The target is the archaeal proteasome subunit beta, with the sequence: MEDVKKGTTTVAIVCKDAVVLATDRRASMGYLVAHKNVKKVYQIDDYIGATVAGSVGDIQSLIGSLKAEVNLYKMKNGAKMSTRSLATLTSHILHGQRYYPLIAWLVVAGFDDKPVAYSIDPIGGVNEDKAISTGSGSLVAYGVLESMYKDDMGWEEGAFVAIKAIKAAIERDLATGNGITMAVIDKDGYRELSDDEIVGLMNQN

The starting nanobody, numbered sequentially along its chain, is: QLQLVESGGGLVQAGGSMRLSCAASRNIADFMVGWHRQAPGKQRELVAKIFLYRIHYADSVKGRFTISRDNTKNTVYLQMNSLKVEDTAVYYCAALSQEEMRLYWGQGTQVTVSS

In silico complex, binder last:
Amino acid sequence: MEDVKKGTTTVAIVCKDAVVLATDRRASMGYLVAHKNVKKVYQIDDYIGATVAGSVGDIQSLIGSLKAEVNLYKMKNGAKMSTRSLATLTSHILHGQRYYPLIAWLVVAGFDDKPVAYSIDPIGGVNEDKAISTGSGSLVAYGVLESMYKDDMGWEEGAFVAIKAIKAAIERDLATGNGITMAVIDKDGYRELSDDEIVGLMNQN
Amino acid sequence: QLQLVESGGGLVQAGGSMRLSCAASRNIADFMVGWHRQAPGKQRELVAKIFLYRIHYADSVKGRFTISRDNTKNTVYLQMNSLKVEDTAVYYCAALSQEEMRLYWGQGTQVTVSS
Repeated sequence: MEDVKKGTTTVAIVCKDAVVLATDRRASMGYLVAHKNVKKVYQIDDYIGATVAGSVGDIQSLIGSLKAEVNLYKMKNGAKMSTRSLATLTSHILHGQRYYPLIAWLVVAGFDDKPVAYSIDPIGGVNEDKAISTGSGSLVAYGVLESMYKDDMGWEEGAFVAIKAIKAAIERDLATGNGITMAVIDKDGYRELSDDEIVGLMNQN
Repeated sequence: QLQLVESGGGLVQAGGSMRLSCAASRNIADFMVGWHRQAPGKQRELVAKIFLYRIHYADSVKGRFTISRDNTKNTVYLQMNSLKVEDTAVYYCAALSQEEMRLYWGQGTQVTVSS
């Protein structure tokens, strides 16, 4: 049976003082655009966000579980869960799922005392990296990331790189489309950018 | 749709070297590929993975093992050097297609390291 998929390109870019998360907005089933405005970036906690790729039902359940675990941790310990700890927990939950096949790619990214991003994929492991892409369009996005990423970028420059990567994937991956959603996480917390802010960033050279 | 066949396992003395191969039935150049191992009574664990030019190793094997690929032969390799008894396990090849959203596994090959 053909599952409904979030046809997807996600990007996470660790900048000097922030991490940028960006995604497309399309969900597809085969060649059909099933939904044009799908949320693929989630705030998990005040300083932690996640991007998602994979089956729609499994992803929503996973995100809900992550939020619940973060809140439980805070109640028990009186302190927030670190980004690394959440990435590890996500890996345990993802690899402990009993329904087959469960294919989900996540990036867990946040700002603890510095910006960090972790990739969690079905092959396994929790991988810290500075530039990450997931989803059906990720190979195209990686081409852009490899050519444009630099250490110590400001968040606006990093956001521009992320936009270029997703736009490239929109051009080549049928399952990627319908615009860009973006969040930035820094010392002041998680914020999602408006469409006007994204357009302003696209107009930079 | 994709078959993965591991080979190259066997018996080796501690301190020795061994190379595992994973032959794919079709082109996997755009797949993320990796090696897992499962020792008796233990959970399967990631050993190494490679995607494009990005490589990851488990801490327990870093510096001793090298993952590589030959896309012209549709083959992934795990070069294992300075082998230890605790490296004894069944080694499995895995391949993940983000485009197909599918994870494939091989049948495994036994590696036994004797002291």

All structures and effects described here are computational predictions, and none has been tested by experiment.

The first step, K49→Y in CDR2 of the binder, is expected to reduce affinity sharply. The lysine forms a salt bridge with target D121, rests against I123, and hydrogen bonds to N127 and the backbone of G124. With tyrosine, the binder cannot be placed reliably on the target. A bulky, neutral ring is probably a poor substitute for a flexible, charged side chain among these partners, and K49 stays.

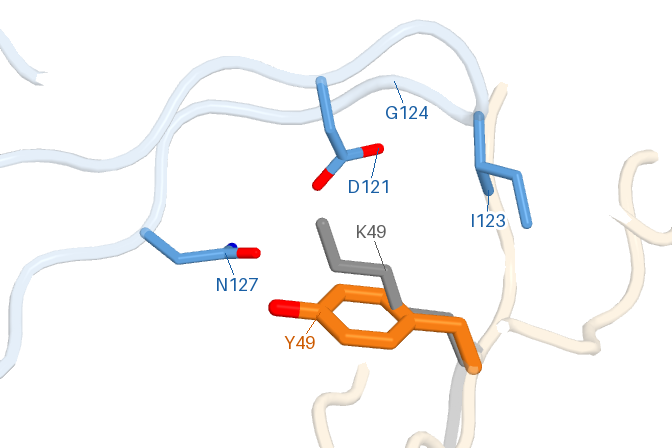
K49→Y laid onto the earlier pose, with the old side chain in gray, the new one in orange, and target D121, I123, G124 and N127 in blue. In every panel, a dashed line is a polar contact in that particular model; the description keeps to bonds found in a majority of the models.

The mutation A94→Y, at the base of CDR3, is predicted to be strongly deleterious. Alanine only grazes target I123, and the tyrosine variant yields no dependable model of the complex. There may simply be no room for a large ring here. The starting design remains the running best.

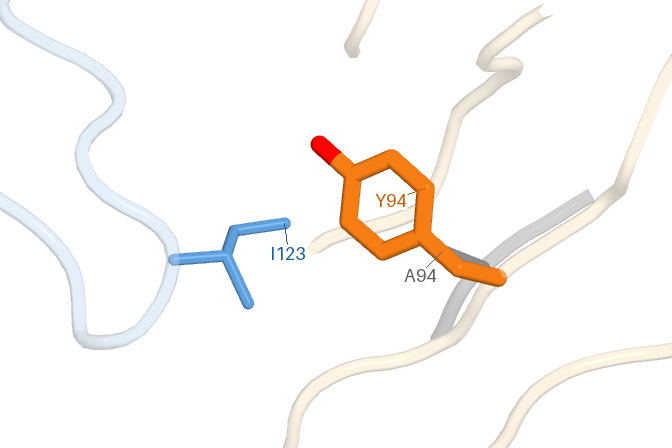
A94→Y beside target I123.

Further along CDR3, L96→F is expected to enhance affinity and gives a new running best. Phenylalanine keeps the leucine's contacts with target W105, P122 and I123, while binder F51 now reaches target W105 and binder L103 meets target I103. The larger aromatic side chain plausibly fills out this hydrophobic patch and helps its neighbours settle against it.

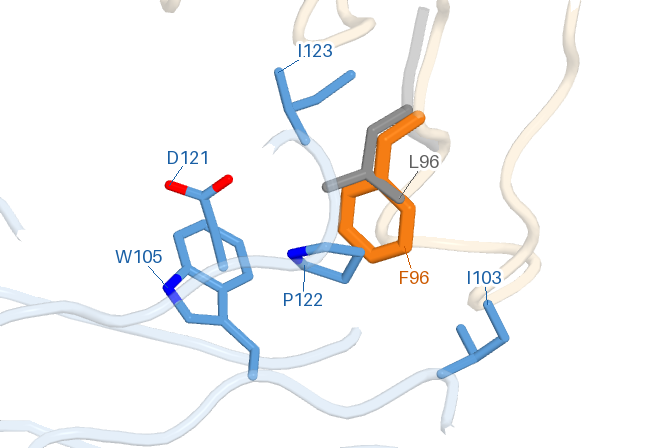
L96→F among target I103, W105, D121, P122 and I123.

At the same position, F96→E is predicted to reduce affinity greatly. Where phenylalanine lies against target W105, P122 and I123, glutamate leaves the binding mode uncertain. Burying a carboxylate against these nonpolar groups would strip away its water with little in return, which is the likely cause. F96 is retained.

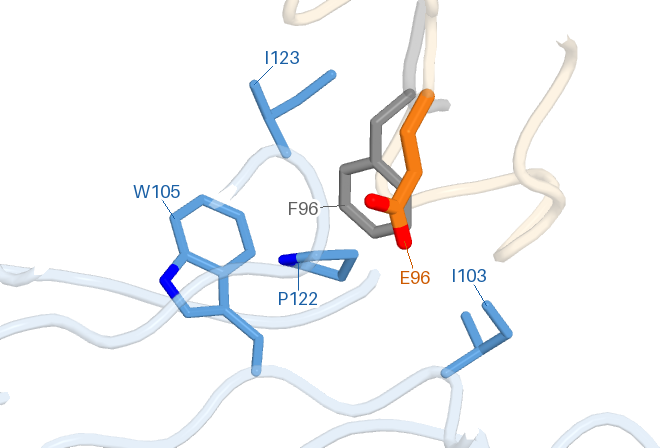
F96→E laid onto the earlier pose, with target I103, W105, P122 and I123.

The next step, L103→F in CDR3, is predicted to be highly deleterious. The leucine touches target I103 and I123, and phenylalanine adds P101 and P122, but the binder shifts. Binder H36 and K49 lose their hydrogen bonds to the target backbone at I123 and G124 respectively, and binder L46 moves from G124 to I123. The extra packing apparently fails to repay this disturbance, so leucine stays.

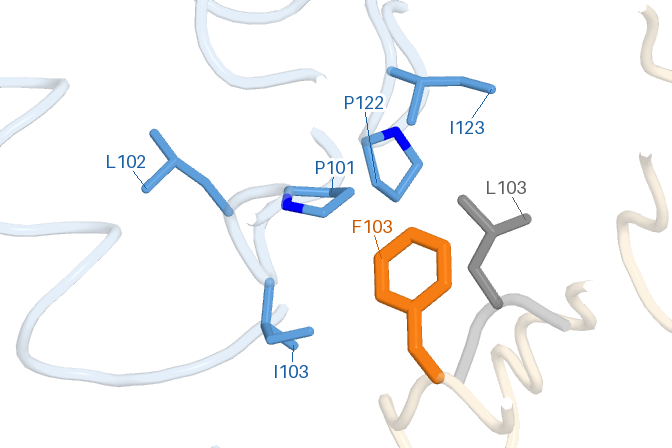
Binder L103→F with target P101, L102, I103, P122 and I123.

Little change in affinity is expected from L103→M. Methionine keeps the contact with target I123 and trades I103 for P122. A flexible chain of roughly leucine's size seems to fit where the rigid ring does not, but it offers no clear advantage and is not adopted.

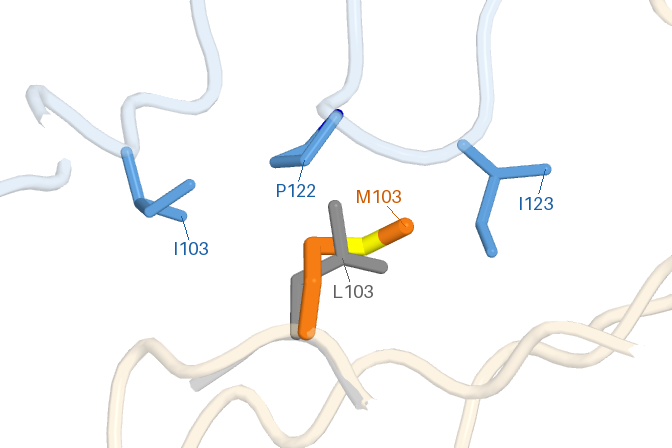
Binder L103→M with target I103, P122 and I123.

In CDR2, L52→Y is predicted to be neutral. Leucine lies against L139 and Y142 on a target helix, whereas tyrosine only brushes Y142, and binder H36 also stops packing against target I123. That these losses cost so little suggests that position 52 contributes modestly. The running best is unchanged.

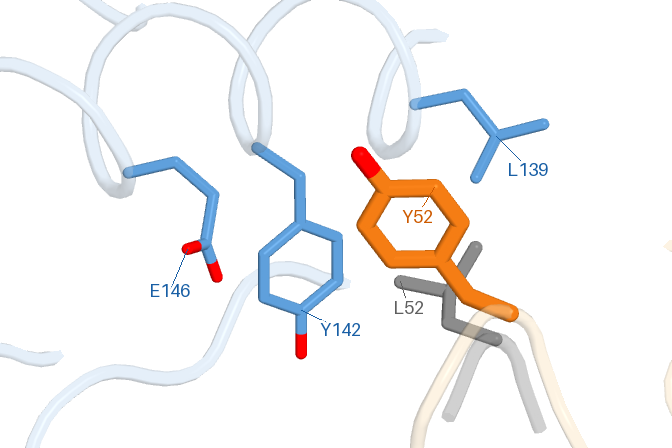
L52→Y near target L139, Y142 and E146.

The CDR3 mutation Q98→H is expected to leave affinity about the same. Glutamine contacts target W105, while histidine meets S136 and L139 instead, and binder R54 gains a hydrogen bond to target Y142. One set of contacts appears to be exchanged for another of similar worth, and the mutation is not carried forward.

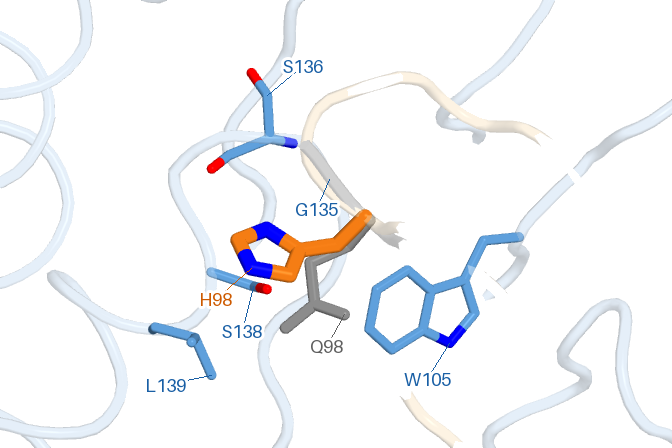
Q98→H with target W105, G135, S136, S138 and L139.

For H56→T in CDR2, the prediction is neutral. Both side chains hydrogen bond to target N127, so a small hydroxyl group seems able to do the work of the imidazole ring. The running best keeps H56.

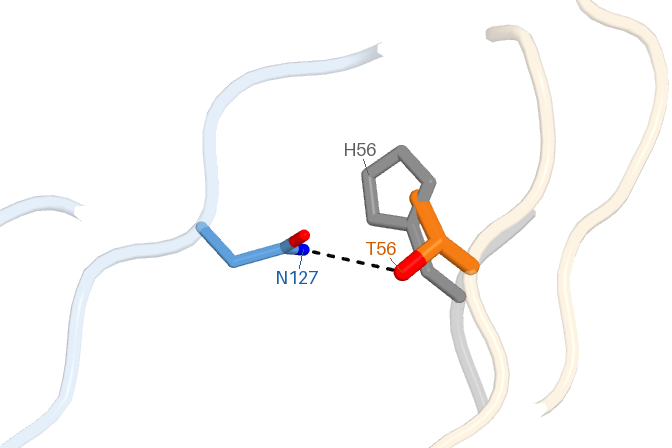
H56→T beside target N127.

The step L52→M has no appreciable effect on predicted affinity. Methionine preserves the leucine's contacts with target L139 and Y142, although binder H36 loses its packing against target I123. Together with the tyrosine result, this points to a tolerant position, and L52 remains.

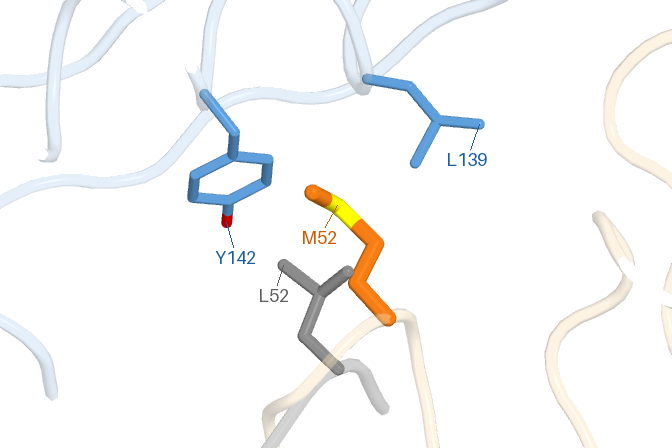
L52→M with target L139 and Y142.

In CDR1, D30→Y is expected to be neutral. Aspartate makes only glancing contact with target L139, while tyrosine lies more fully against it. An aromatic ring is chemically a better partner for leucine, and the contacts do not explain why no benefit follows. The mutation is not kept.

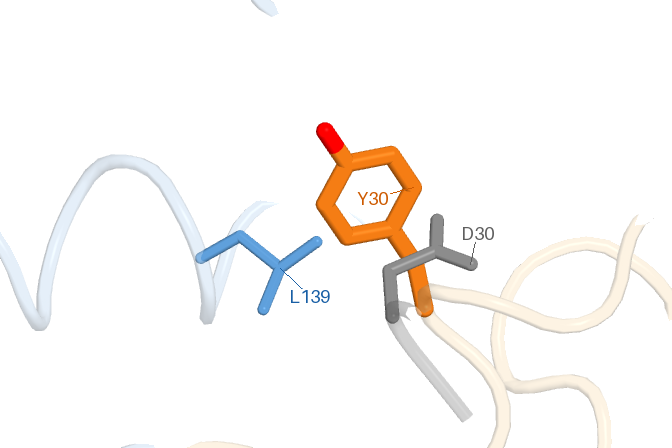
D30→Y beside target L139.

Also in CDR1, G34→I is predicted to reduce affinity severely. Glycine is just within reach of target I123, and with isoleucine no trustworthy arrangement of the complex emerges. As at binder position 94, a slight contact may mark a tight space that a larger side chain would crowd. G34 stays.

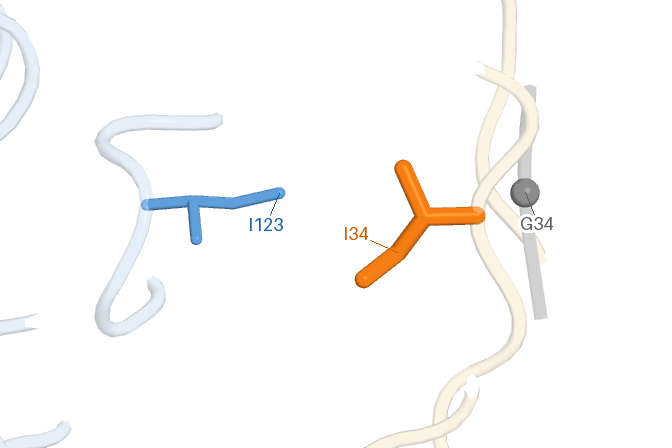
G34→I beside target I123.

The mutation Q98→P is predicted to be beneficial and joins F96 in the running best. Proline keeps the contact with target W105, and its backbone hydrogen bonds to the backbone of S136. Binder M101 gains packing against target W105 and G135, while binder H56 loses its hydrogen bond to target N127. Because proline restricts the main chain, it may hold CDR3 in a shape that suits this surface.

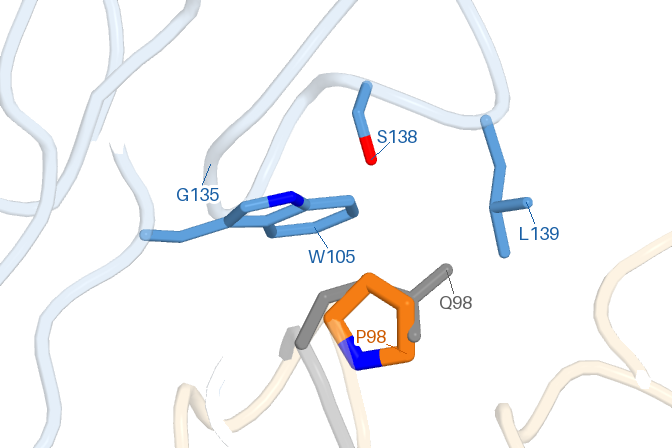
Q98→P with target W105, G135, S138 and L139.

With Y53→K in CDR2, affinity is expected to be essentially unchanged. Neither residue makes a persistent contact with the target, which is presumably why the added charge matters little. The running best retains Y53.

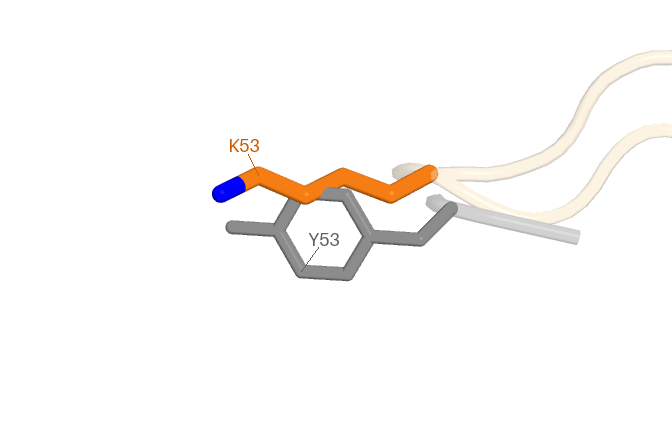
Y53→K, with no target residue close enough to be drawn.

The CDR1 mutation M32→I is expected to enhance affinity and is carried into the running best. Both residues sit against target W105, D121 and I123, so the contacts alone do not explain the gain. One possibility is that the branched, less flexible isoleucine fits more snugly or gives up less freedom on binding.

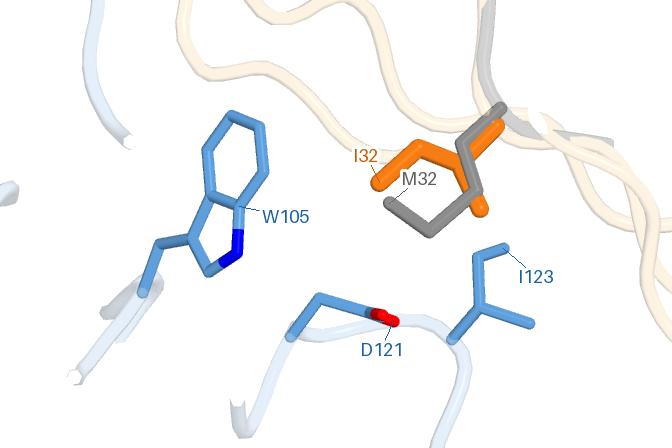
M32→I with target W105, D121 and I123.

On this background, K49→H is predicted to be strongly deleterious. Histidine keeps the contact with target I123 and the hydrogen bond to N127, but loses the salt bridge to D121 and the bond to the G124 backbone. Binder L103 also parts from target I123. Shorter and mostly uncharged, histidine probably cannot tie these partners together as lysine does, and it is not kept.

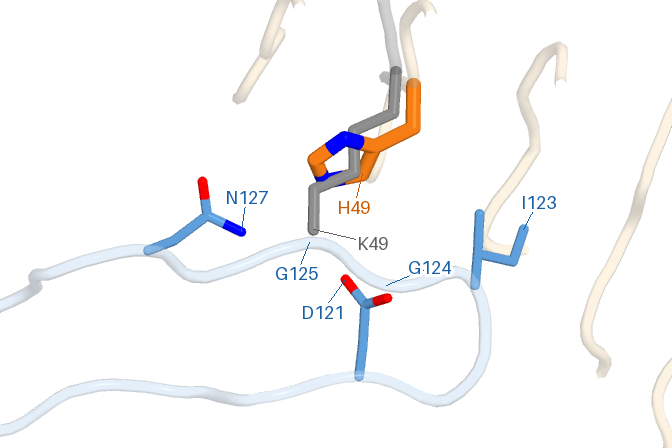
K49→H with target D121, I123, G124, G125 and N127.

The mutation K49→D is expected to reduce affinity, though less severely than histidine. Aspartate still touches target I123 but loses the lysine's polar interactions and places a negative charge near D121. Binder F96 and L103 both lose contact with target I123. Loss of the lysine's polar network plausibly underlies every result at this position, although the contacts do not explain why aspartate is the mildest substitution. K49 stays.

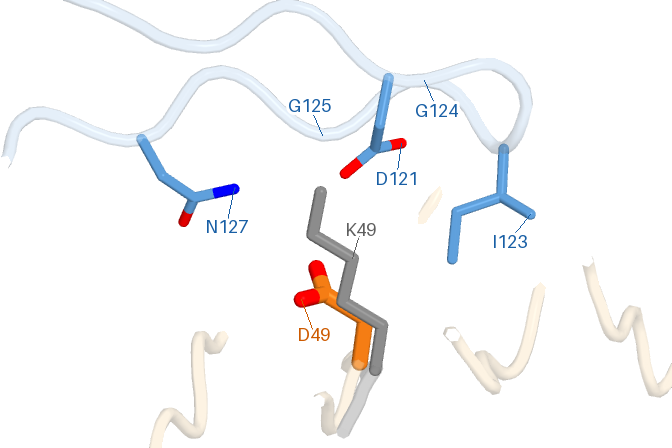
K49→D with target D121, I123, G124, G125 and N127.

The best design overall combines M32→I, L96→F and Q98→P: QLQLVESGGGLVQAGGSMRLSCAASRNIADFIVGWHRQAPGKQRELVAKIFLYRIHYADSVKGRFTISRDNTKNTVYLQMNSLKVEDTAVYYCAAFSPEEMRLYWGQGTQVTVSS

Its interface is modelled with confidence, and the mutations together are expected to enhance affinity greatly over the starting nanobody.

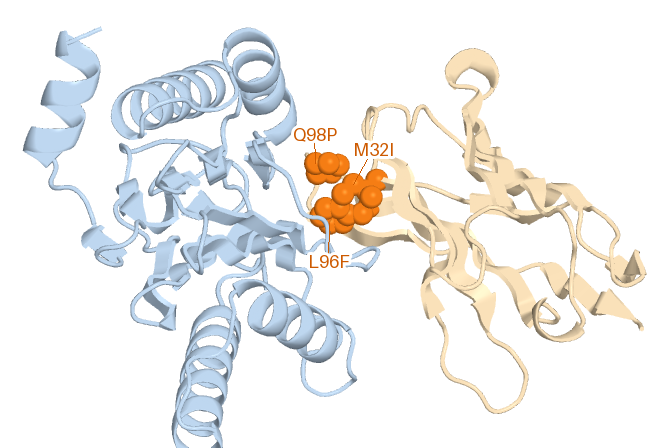
The whole final complex, with the target in pale blue, the binder in pale orange, and the side chains that differ from the start as orange spheres.

Taken together, the predictions favor a binder that covers the target's hydrophobic patch of I103, W105, P122 and I123 while preserving the polar contacts beside it. On the binder, this means an aromatic ring at 96, a branched aliphatic side chain at 32 and proline at 98, all touching target W105, with leucine or methionine at 103. Position 49 calls for lysine, which pairs with target D121 and hydrogen bonds to G124 and N127. Binder H36 bonds to the backbone of target I123, F51 rests against target W105, L139 and Y142, and R54 pairs with target D129, although no mutation tests these binder positions directly.

The substitutions tried at binder positions 30, 52, 53 and 56 make little predicted difference. The changes to avoid are replacing K49, putting a negative charge at 96, adding bulk at G34 or A94 next to target I123, and placing phenylalanine at 103, where added packing comes with a shifted pose and lost hydrogen bonds to the target backbone.